Tuning a nanobody against a HicB-like antitoxin

The starting design is a nanobody modelled against the HicB-like antitoxin domain-containing protein of Anaerostipes caccae, with CDR2 along a target helix and CDR3 reaching from that helix to a neighbouring strand. No experiment stands behind the structures or binding outcomes here; all are predictions.

Target: MMKQKMAYPIVLKRTDDGYYVSIPDFDTGTQGETIADAMEMARDAIGLIGTDMEDEGKELPEPNTISPEIVPGDIVTLVDVDFLEYRKK

Starting nanobody: QVQLVESGGGVVQTGDSLMLSCTVSGHTSSIYLMGWFRQTPRKQREFVAAIHTRHGRTIYGNSVKGRFTVSRDNAKNMVYLRMNSLKPEDTAVYFCAVTTKRSGLSVDADKYDYWGQGTQVTVSS

Predicted starting complex, target first:
């Protein structure tokens, strides 16, 4: 059964021209120009990976709320991803 | 194995357009993401653009957003980078790269498994 919604932690790291976004549960990263843009790019990345995994019969990772790579100034937040809504895109 | 060959580099002037091509051969069915990076002599490789093979989603580096377009021709197994409004700062060796990992829209060079040899783009004033 396809999971509809999951929430995953992300770490936003400020860069010279925006934010790098670490997505630890998927061992990947993305980027955005603003905090809001970075969060949306993270949702998109998670949606892409998750739908690819489910299409190949693999289970999504369970969210991990701990990240060992956080330094002062980093922003830690959660993003929810609706995988059913993502597939409609 | 996957092999990548870039073409289309050259010398152009500020404001010009140029299109890079990358021919992808070998076990292409396992590729999730195709991208472009660039390198100048004293800097680490900089992410430029990428396109997801199955969903067609794209992501762009902030310095090129609005000026560059990545696209793909599935029938020819090619990926393209159209570069408009070129600036001297765009001067670099441009590398085509792909990954066989489920990385979403990764900007991280270490997530890309296969790399071309690069093509030089030089933008003069």
């Amino acid at each position: 059964m396809m999971k509809q919604k999951m929430a995953y932690p992300i770490v936003l790291k400020r860069t010279d021209d925006g934010y790098y976004v670490s997505i630890p549960d998927f061992d990947t990263g993305t980027q955005g120009e603003t905090i809001a843009d970075a969060m949306e790019m993270a949702r998109d990345a998670i949606g892409l990976i998750g739908t690819d995994m489910e299409d190949e019969g693999k289970e999504l990772p369970e969210p991990n709320t701990i990240s060992p790579e956080i330094v002062p100034g980093d922003i830690v937040t959660l993003v929810d991803v609706d995988f059913l809504e993502y597939r409609k895109k | 194995q996957v092999q990548l060959v870039e073409s289309g580099g050259g010398v152009v002037q500020t404001g010009d357009s140029l299109m890079l091509s990358c021919t992808v051969s070998g076990h292409t069915s396992s590729i999730y993401l195709m991208g472009w990076f660039r390198q100048t002599p004293r800097k680490q490789r900089e992410f430029v653009a990428a396109i997801h093979t199955r969903h067609g989603r794209t992501i762009y580096g902030n310095s090129v957003k609005g000026r560059f377009t990545v696209s793909r021709d599935n029938a020819k197994n090619m990926v393209y980078l159209r570069m408009n409004s070129l600036k001297p700062e765009d001067t670099a060796v441009y590398f085509c790269a792909v990954t066989t990992k489920r990385s979403g829209l990764s900007v991280d060079a270490d997530k890309y498994d296969y790399w071309g040899q690069g093509t030089q783009v030089t933008v003069s004033s």

Numbering runs sequentially along each chain, not by an antibody scheme. The target helix offers hydrophobic Met41, Leu48 and Met53 among acidic Asp44, Asp52 and Glu56, and the binder's CDR2 meets it with histidines, arginines and an isoleucine. CDR3 follows the target from Asp27 to Gln31, beside Tyr20. Each variant carries substitutions in the binder and is compared with the reference, the best design so far.

What does p.Arg57Pro + p.Asp108Glu do? Predicted affinity falls. In the reference, binder Arg57 forms a salt bridge with target Asp44 and rests on Leu48, while binder Asp108 hydrogen-bonds to target Tyr20. Proline removes the positive charge and glutamate lengthens the acid's reach. Either might be responsible, and the variant has no reliable bound structure to tell us.

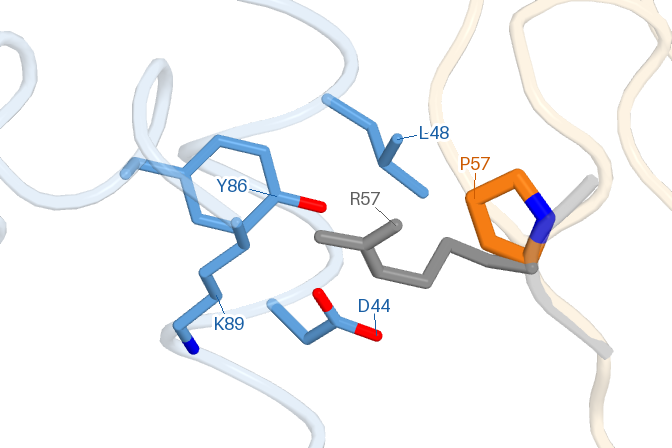
p.Arg57Pro overlaid on the reference pose near target Asp44 and Leu48, with the old side chain gray, the new one orange and target residues blue. Only one of the repeated predictions is pictured each time, with dashes for its possible hydrogen bonds; the text goes by what most predictions agree on, which may be fewer bonds.

How does p.Ile59Leu + p.Val107Ser fare? It is predicted to be deleterious. Binder Ile59 lies against target Met41. Binder Val107 nestles among target Tyr20, Thr30 and Gln31 and pairs its backbone with Gly29. Serine offers less nonpolar surface and leucine branches differently, so poorer packing is plausible, though the new placement is uncertain.

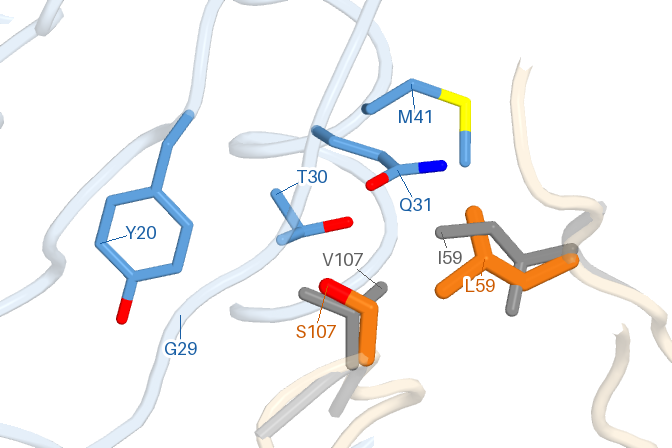
p.Val107Ser and p.Ile59Leu overlaid on the reference pose, with target Tyr20, Thr30 and Met41.

What follows from p.Arg54Tyr + p.Ser103Val? Predicted affinity falls sharply, and no dependable pose emerges. Binder Arg54 pairs with target Asp52 and Glu56, which neutral tyrosine cannot do by charge. Binder Ser103 makes a backbone hydrogen bond with target Thr28; valine could in principle keep it, but adds bulk.

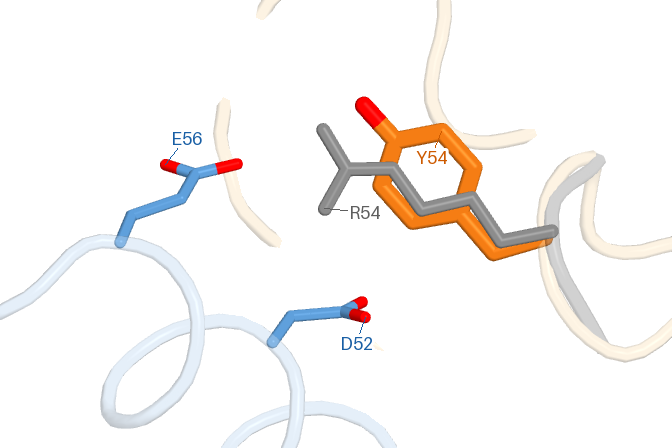
p.Arg54Tyr overlaid on the reference pose, with target Asp52 and Glu56.

And p.Arg102Glu + p.Leu105Arg + p.Val107Leu? This is predicted to be strongly deleterious. Binder Arg102 lies over target Asp52, Met53 and Lys58 and forms a salt bridge with Glu56, so glutamate would face other acids. The variant also puts a charge where binder Leu105 meets target Leu48 and enlarges residue 107. Its binding mode is unresolved.

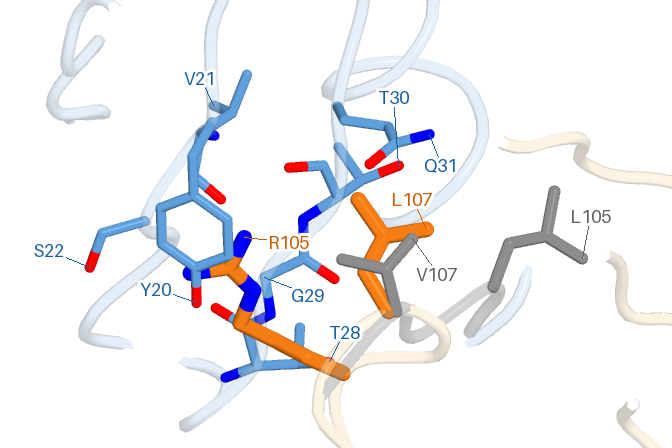
p.Leu105Arg and p.Val107Leu overlaid on the reference pose, with target Tyr20 and Thr28 to Gln31.

Where does p.His52Met + p.Arg54Glu + p.Asp108Pro lead? To a steep fall in predicted affinity, without a trustworthy pose. Binder His52 touches target Leu48 and hydrogen-bonds to Asp52, a bond methionine cannot replace. Glutamate would probably repel the acids that binder Arg54 attracts, and proline lacks the carboxylate that engages target Tyr20.

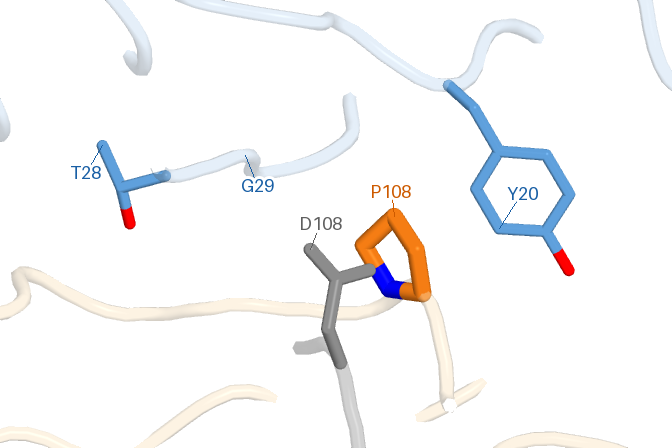
p.Asp108Pro beside target Tyr20, Thr28 and Gly29.

What about p.Arg54Asp + p.Ser103Ile + p.Leu105Ile? Predicted affinity drops. Binder residue 54 again turns negative beside target Asp52 and Glu56, while the isoleucines bring branching close to the CDR3 backbone, near target Thr28 and Leu48. Repulsion and crowding are both possible, but the model is too uncertain to separate them.

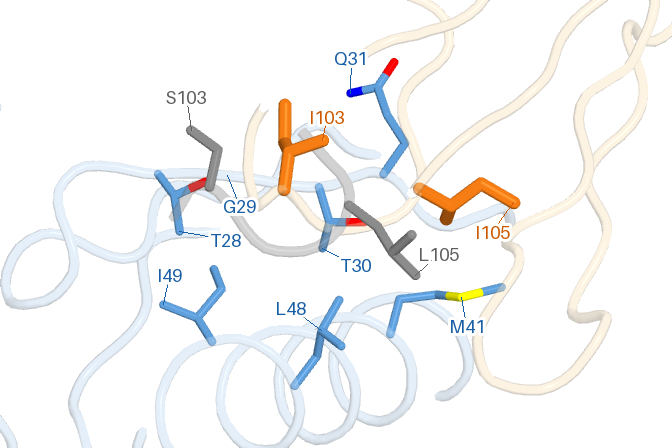
p.Leu105Ile and p.Ser103Ile with target Thr28, Met41, Leu48 and Ile49.

How does p.Ser106Lys do alone? It is predicted to be deleterious. Binder Ser106 only grazes target Thr28 and Gly29, yet the lysine variant finds no convincing pose. That light contact does not explain the result; perhaps a long, charged side chain cannot fit beside the strand.

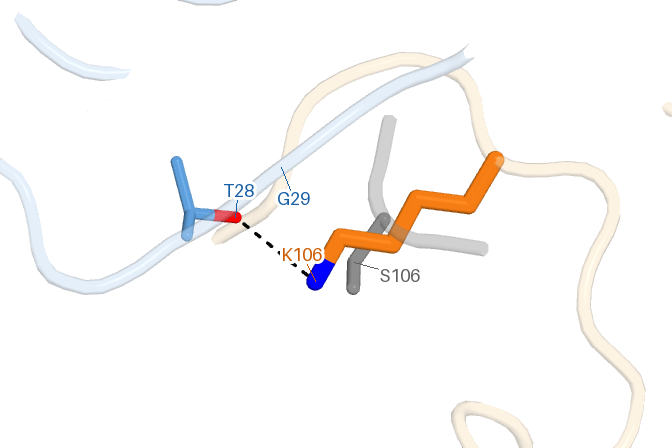
p.Ser106Lys beside target Thr28 and Gly29.

What is the effect of p.Gly104Leu + p.Val107His? A large fall in predicted affinity, with the placement left in doubt. Binder Gly104 skims target Ala45, Leu48 and Ile49, where there may be no room for leucine. Histidine also brings a larger, polar ring to valine's seat by target Tyr20.

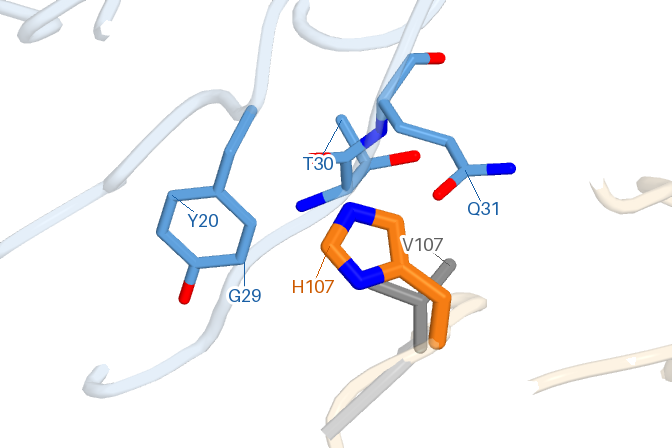
p.Val107His overlaid on the reference pose, with target Tyr20, Thr30 and Gln31.

How about p.Ser103Ile + p.Leu105Ser? Predicted affinity declines, and the complex cannot be modelled reliably. Binder residue 103 grows beside target Thr28, while residue 105 gives up the hydrophobic side chain that meets target Leu48. Added grease at one position apparently does not make up for its removal at the other.

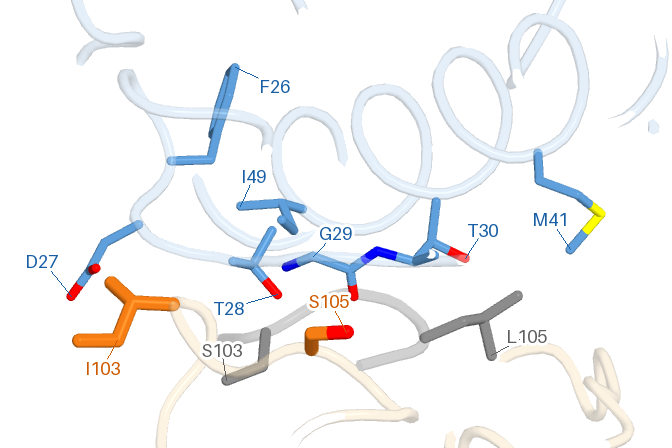
p.Leu105Ser and p.Ser103Ile overlaid on the reference pose, with target Thr28, Met41 and Ile49.

What comes of p.Ser106Asp + p.Val107Phe + p.Asp108Ser? The set is predicted to be highly deleterious. It shifts a negative charge along CDR3, replaces the binder carboxylate that bonds to target Tyr20 and puts a large ring in valine's place. No clear pose results, possibly because backbone pairing with target Gly29 is disturbed.

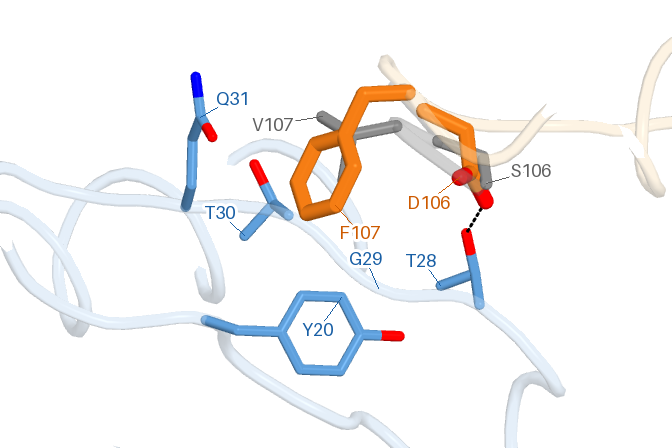
p.Val107Phe and p.Ser106Asp with target Tyr20 and Thr28 to Gln31.

And p.Arg102Val + p.Ser103Tyr + p.Leu105Ser? Predicted affinity falls a long way. The binder gives up the salt bridge to target Glu56 and the leucine against Leu48, and must accommodate a tyrosine near Thr28. With no settled structure, the blame cannot be divided.

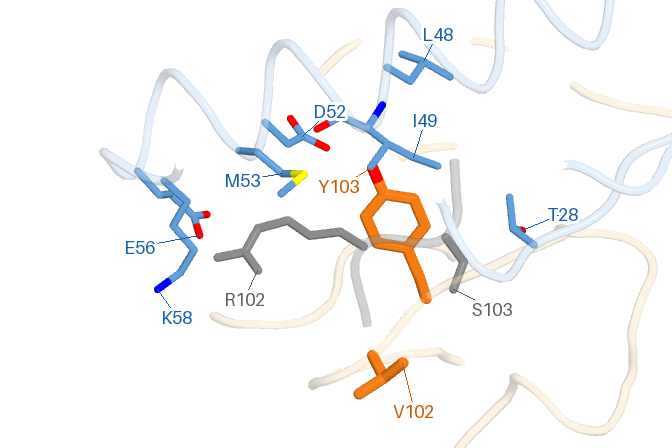
p.Arg102Val and p.Ser103Tyr overlaid on the reference pose, with target Thr28, Asp52, Met53 and Glu56.

What does p.Arg57Asn + p.Val107His bring? It is predicted to be strongly deleterious, and its pose is unreliable. Asparagine is too short and too neutral to reproduce the binder's salt bridge with target Asp44, and histidine may again sit badly between target Tyr20 and Thr30.

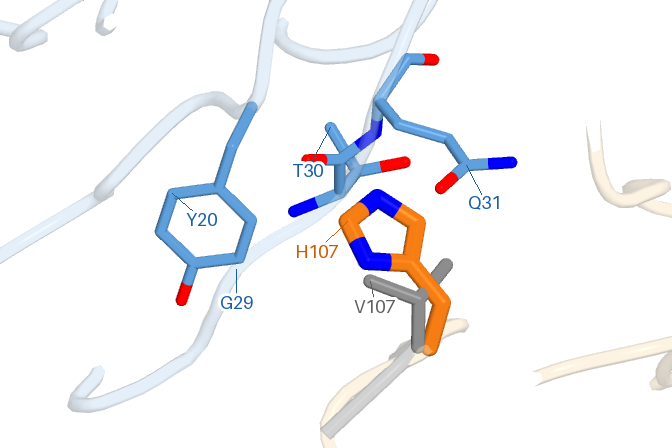
p.Val107His overlaid on the reference pose, with target Tyr20 and Gly29 to Gln31.

How does p.Arg102Pro fare alone? Predicted affinity rises sharply, and this variant becomes the reference. Proline lies against target Asp52, Met53 and Glu56. The arginine's salt bridge to Glu56 goes, but so does its like-charge approach to target Lys58. Relief of that repulsion, or a stiffer loop, may explain the gain. It comes even though binder Arg54 also lets go of target Asp52 and Glu56, pairing with Asp55 instead.

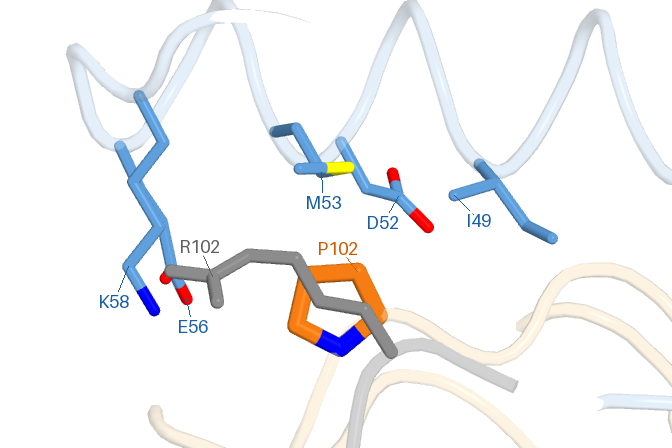
p.Arg102Pro with target Asp52, Met53, Glu56 and Lys58.

What happens with p.Arg57Tyr + p.Val107Leu + p.Lys111Tyr? Predicted affinity drops steeply, leaving no credible pose. In this reference, binder Arg57 pairs with target Asp44 and hydrogen-bonds to Tyr86, while binder Lys111 pairs with target Asp27. The tyrosines remove those positive charges, and leucine may also overfill the site of binder Val107.

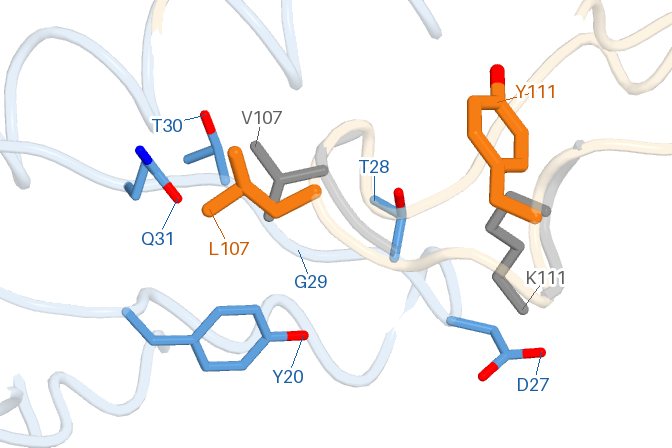
p.Val107Leu and p.Lys111Tyr overlaid on the reference pose, with target Tyr20, Asp27 and Thr30.

What of p.Arg54Lys + p.Pro102Ala + p.Ser106Arg? This is predicted to be severely deleterious. Lysine keeps the charge facing target Asp55, but alanine offers Met53 less surface, and arginine replaces a binder serine that now hydrogen-bonds to target Thr28. The pose is uncertain, though the result echoes that of lysine at 106.

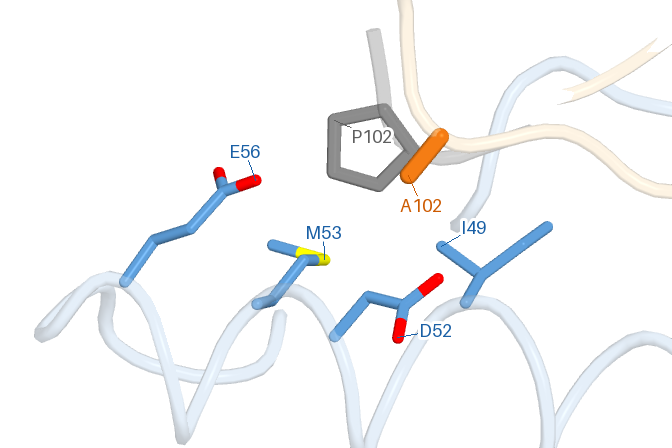
p.Pro102Ala with target Asp52, Met53 and Glu56.

Where does p.Pro102Tyr + p.Gly104Leu + p.Val107Phe leave the design? Predicted affinity is much lower, with no well-defined complex. Every substitution adds bulk to CDR3: over target Met53, beside Ala45 and Ile49, and against Tyr20. Crowding is a reasonable guess, but it cannot be pinned on one position.

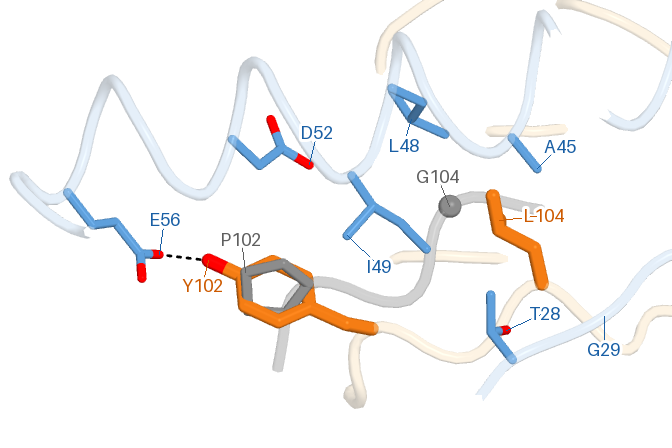
p.Pro102Tyr and p.Gly104Leu with target Ala45, Leu48, Ile49, Asp52 and Glu56.

What does p.Thr53Ser + p.His55Arg + p.Pro102Phe do? It is predicted to be beneficial, and all three substitutions pass into the reference. Binder Phe102 covers the same target residues as proline and extends to Lys58 without bringing a charge. Binder Arg55 keeps histidine's contact with target Leu48, reaches Tyr86 and Arg87, and hydrogen-bonds to the backbone of Arg87 and Lys89. Residue 53 has no lasting target contact before or after. Elsewhere, binder Arg54 regains target Glu56 and binder Asn62 gains a hydrogen bond to target Asp17. Broader contact probably helps, but no substitution can take sole credit.

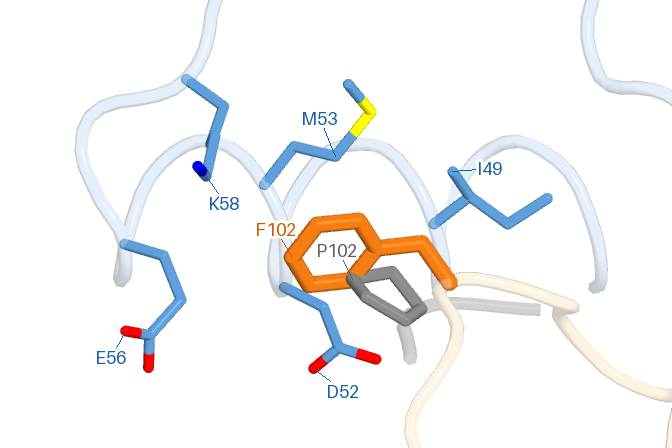
p.Pro102Phe with target Asp52, Met53, Glu56 and Lys58.

How does p.Leu33Glu + p.Ser103Thr turn out? Predicted affinity rises, making this the new reference. Binder Thr103 keeps the backbone bond to target Thr28, while Glu33 brings a like charge near target Asp52, where leucine made no steady contact. Those contacts do not explain the gain, but nearby shifts might. Binder His52 now packs against target Asp52, binder Arg55 pairs with target Asp55, and binder Asn62 bonds to the backbone of target Gly32, although binder Tyr32 loses its hold on the helix.

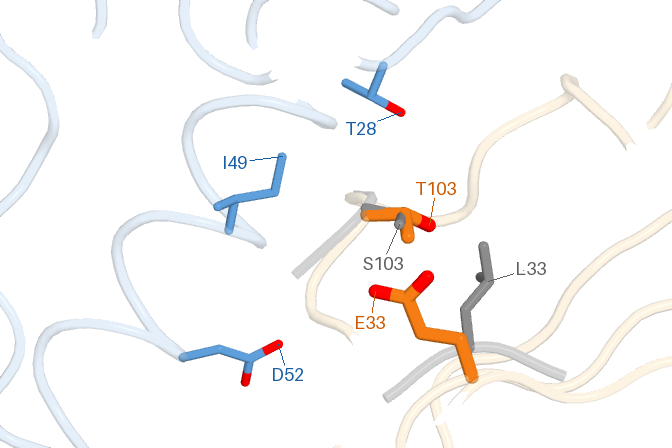
p.Ser103Thr and p.Leu33Glu with target Thr28, Ile49 and Asp52.

And p.Asp108Tyr alone? It is predicted to be deleterious, so the reference stays. Binder Asp108 touches target Tyr20 and hydrogen-bonds to it and to the Gly29 backbone. Tyrosine gives those up to rest on target Thr28 and Gly29, and binder Ser106 loses its own bond to Gly29. Binder Val107 and Lys111 gain some contact, but apparently too little to replace the polar network.

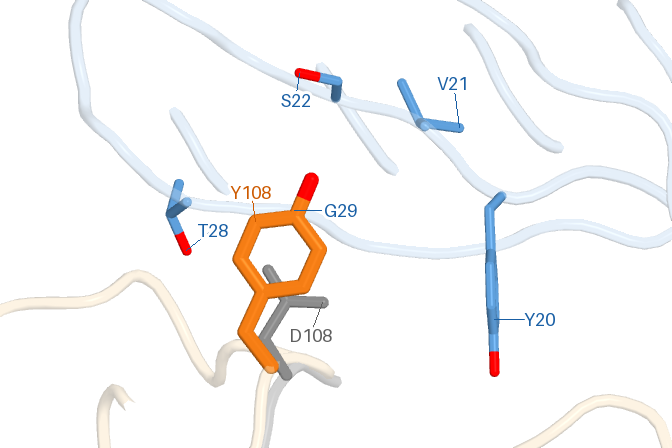
p.Asp108Tyr with target Tyr20, Thr28 and Gly29.

The best design overall carries p.Leu33Glu + p.Thr53Ser + p.His55Arg + p.Arg102Phe + p.Ser103Thr. Its interface is modelled with confidence, and its predicted affinity is far above that of the start.

Final nanobody: QVQLVESGGGVVQTGDSLMLSCTVSGHTSSIYEMGWFRQTPRKQREFVAAIHSRRGRTIYGNSVKGRFTVSRDNAKNMVYLRMNSLKPEDTAVYFCAVTTKFTGLSVDADKYDYWGQGTQVTVSS

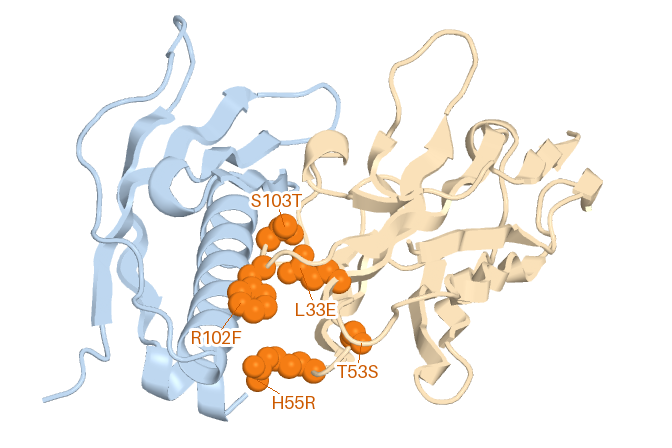
The final complex, with the target pale blue, the binder pale orange and side chains that differ from the start as orange spheres.

Along the target strand, the predictions favor a compact CDR3 with its backbone bonds intact: Ser or Thr at binder 103, Ser106 by target Thr28 and Gly29, and Val107 and Asp108 against target Tyr20. Lysine at 106 and tyrosine at 108 each lower predicted affinity alone. Replacing Gly104, Leu105 or Val107 always accompanies a fall, though only in combinations, so keeping them is prudent rather than proven.

On the helix, the predictions favor hydrophobic partners for target Met41 and Leu48, here binder Ile59 and Leu105, and an uncharged ring at 102 over target Met53. Proline has direct support there and phenylalanine succeeds in company, whereas the variant carrying tyrosine does not. The target's acids are best met by hydrogen-bond donors and positive side chains: binder His52 at Asp52, Arg54 at Glu56, Arg55 at Asp52 and Asp55, Arg57 at Asp44, and Lys111 at Asp27. Binder Glu33 shows that a nearby acid can be tolerated, but the predictions argue against acids at 54, a positive charge next to target Lys58, and added bulk along the strand.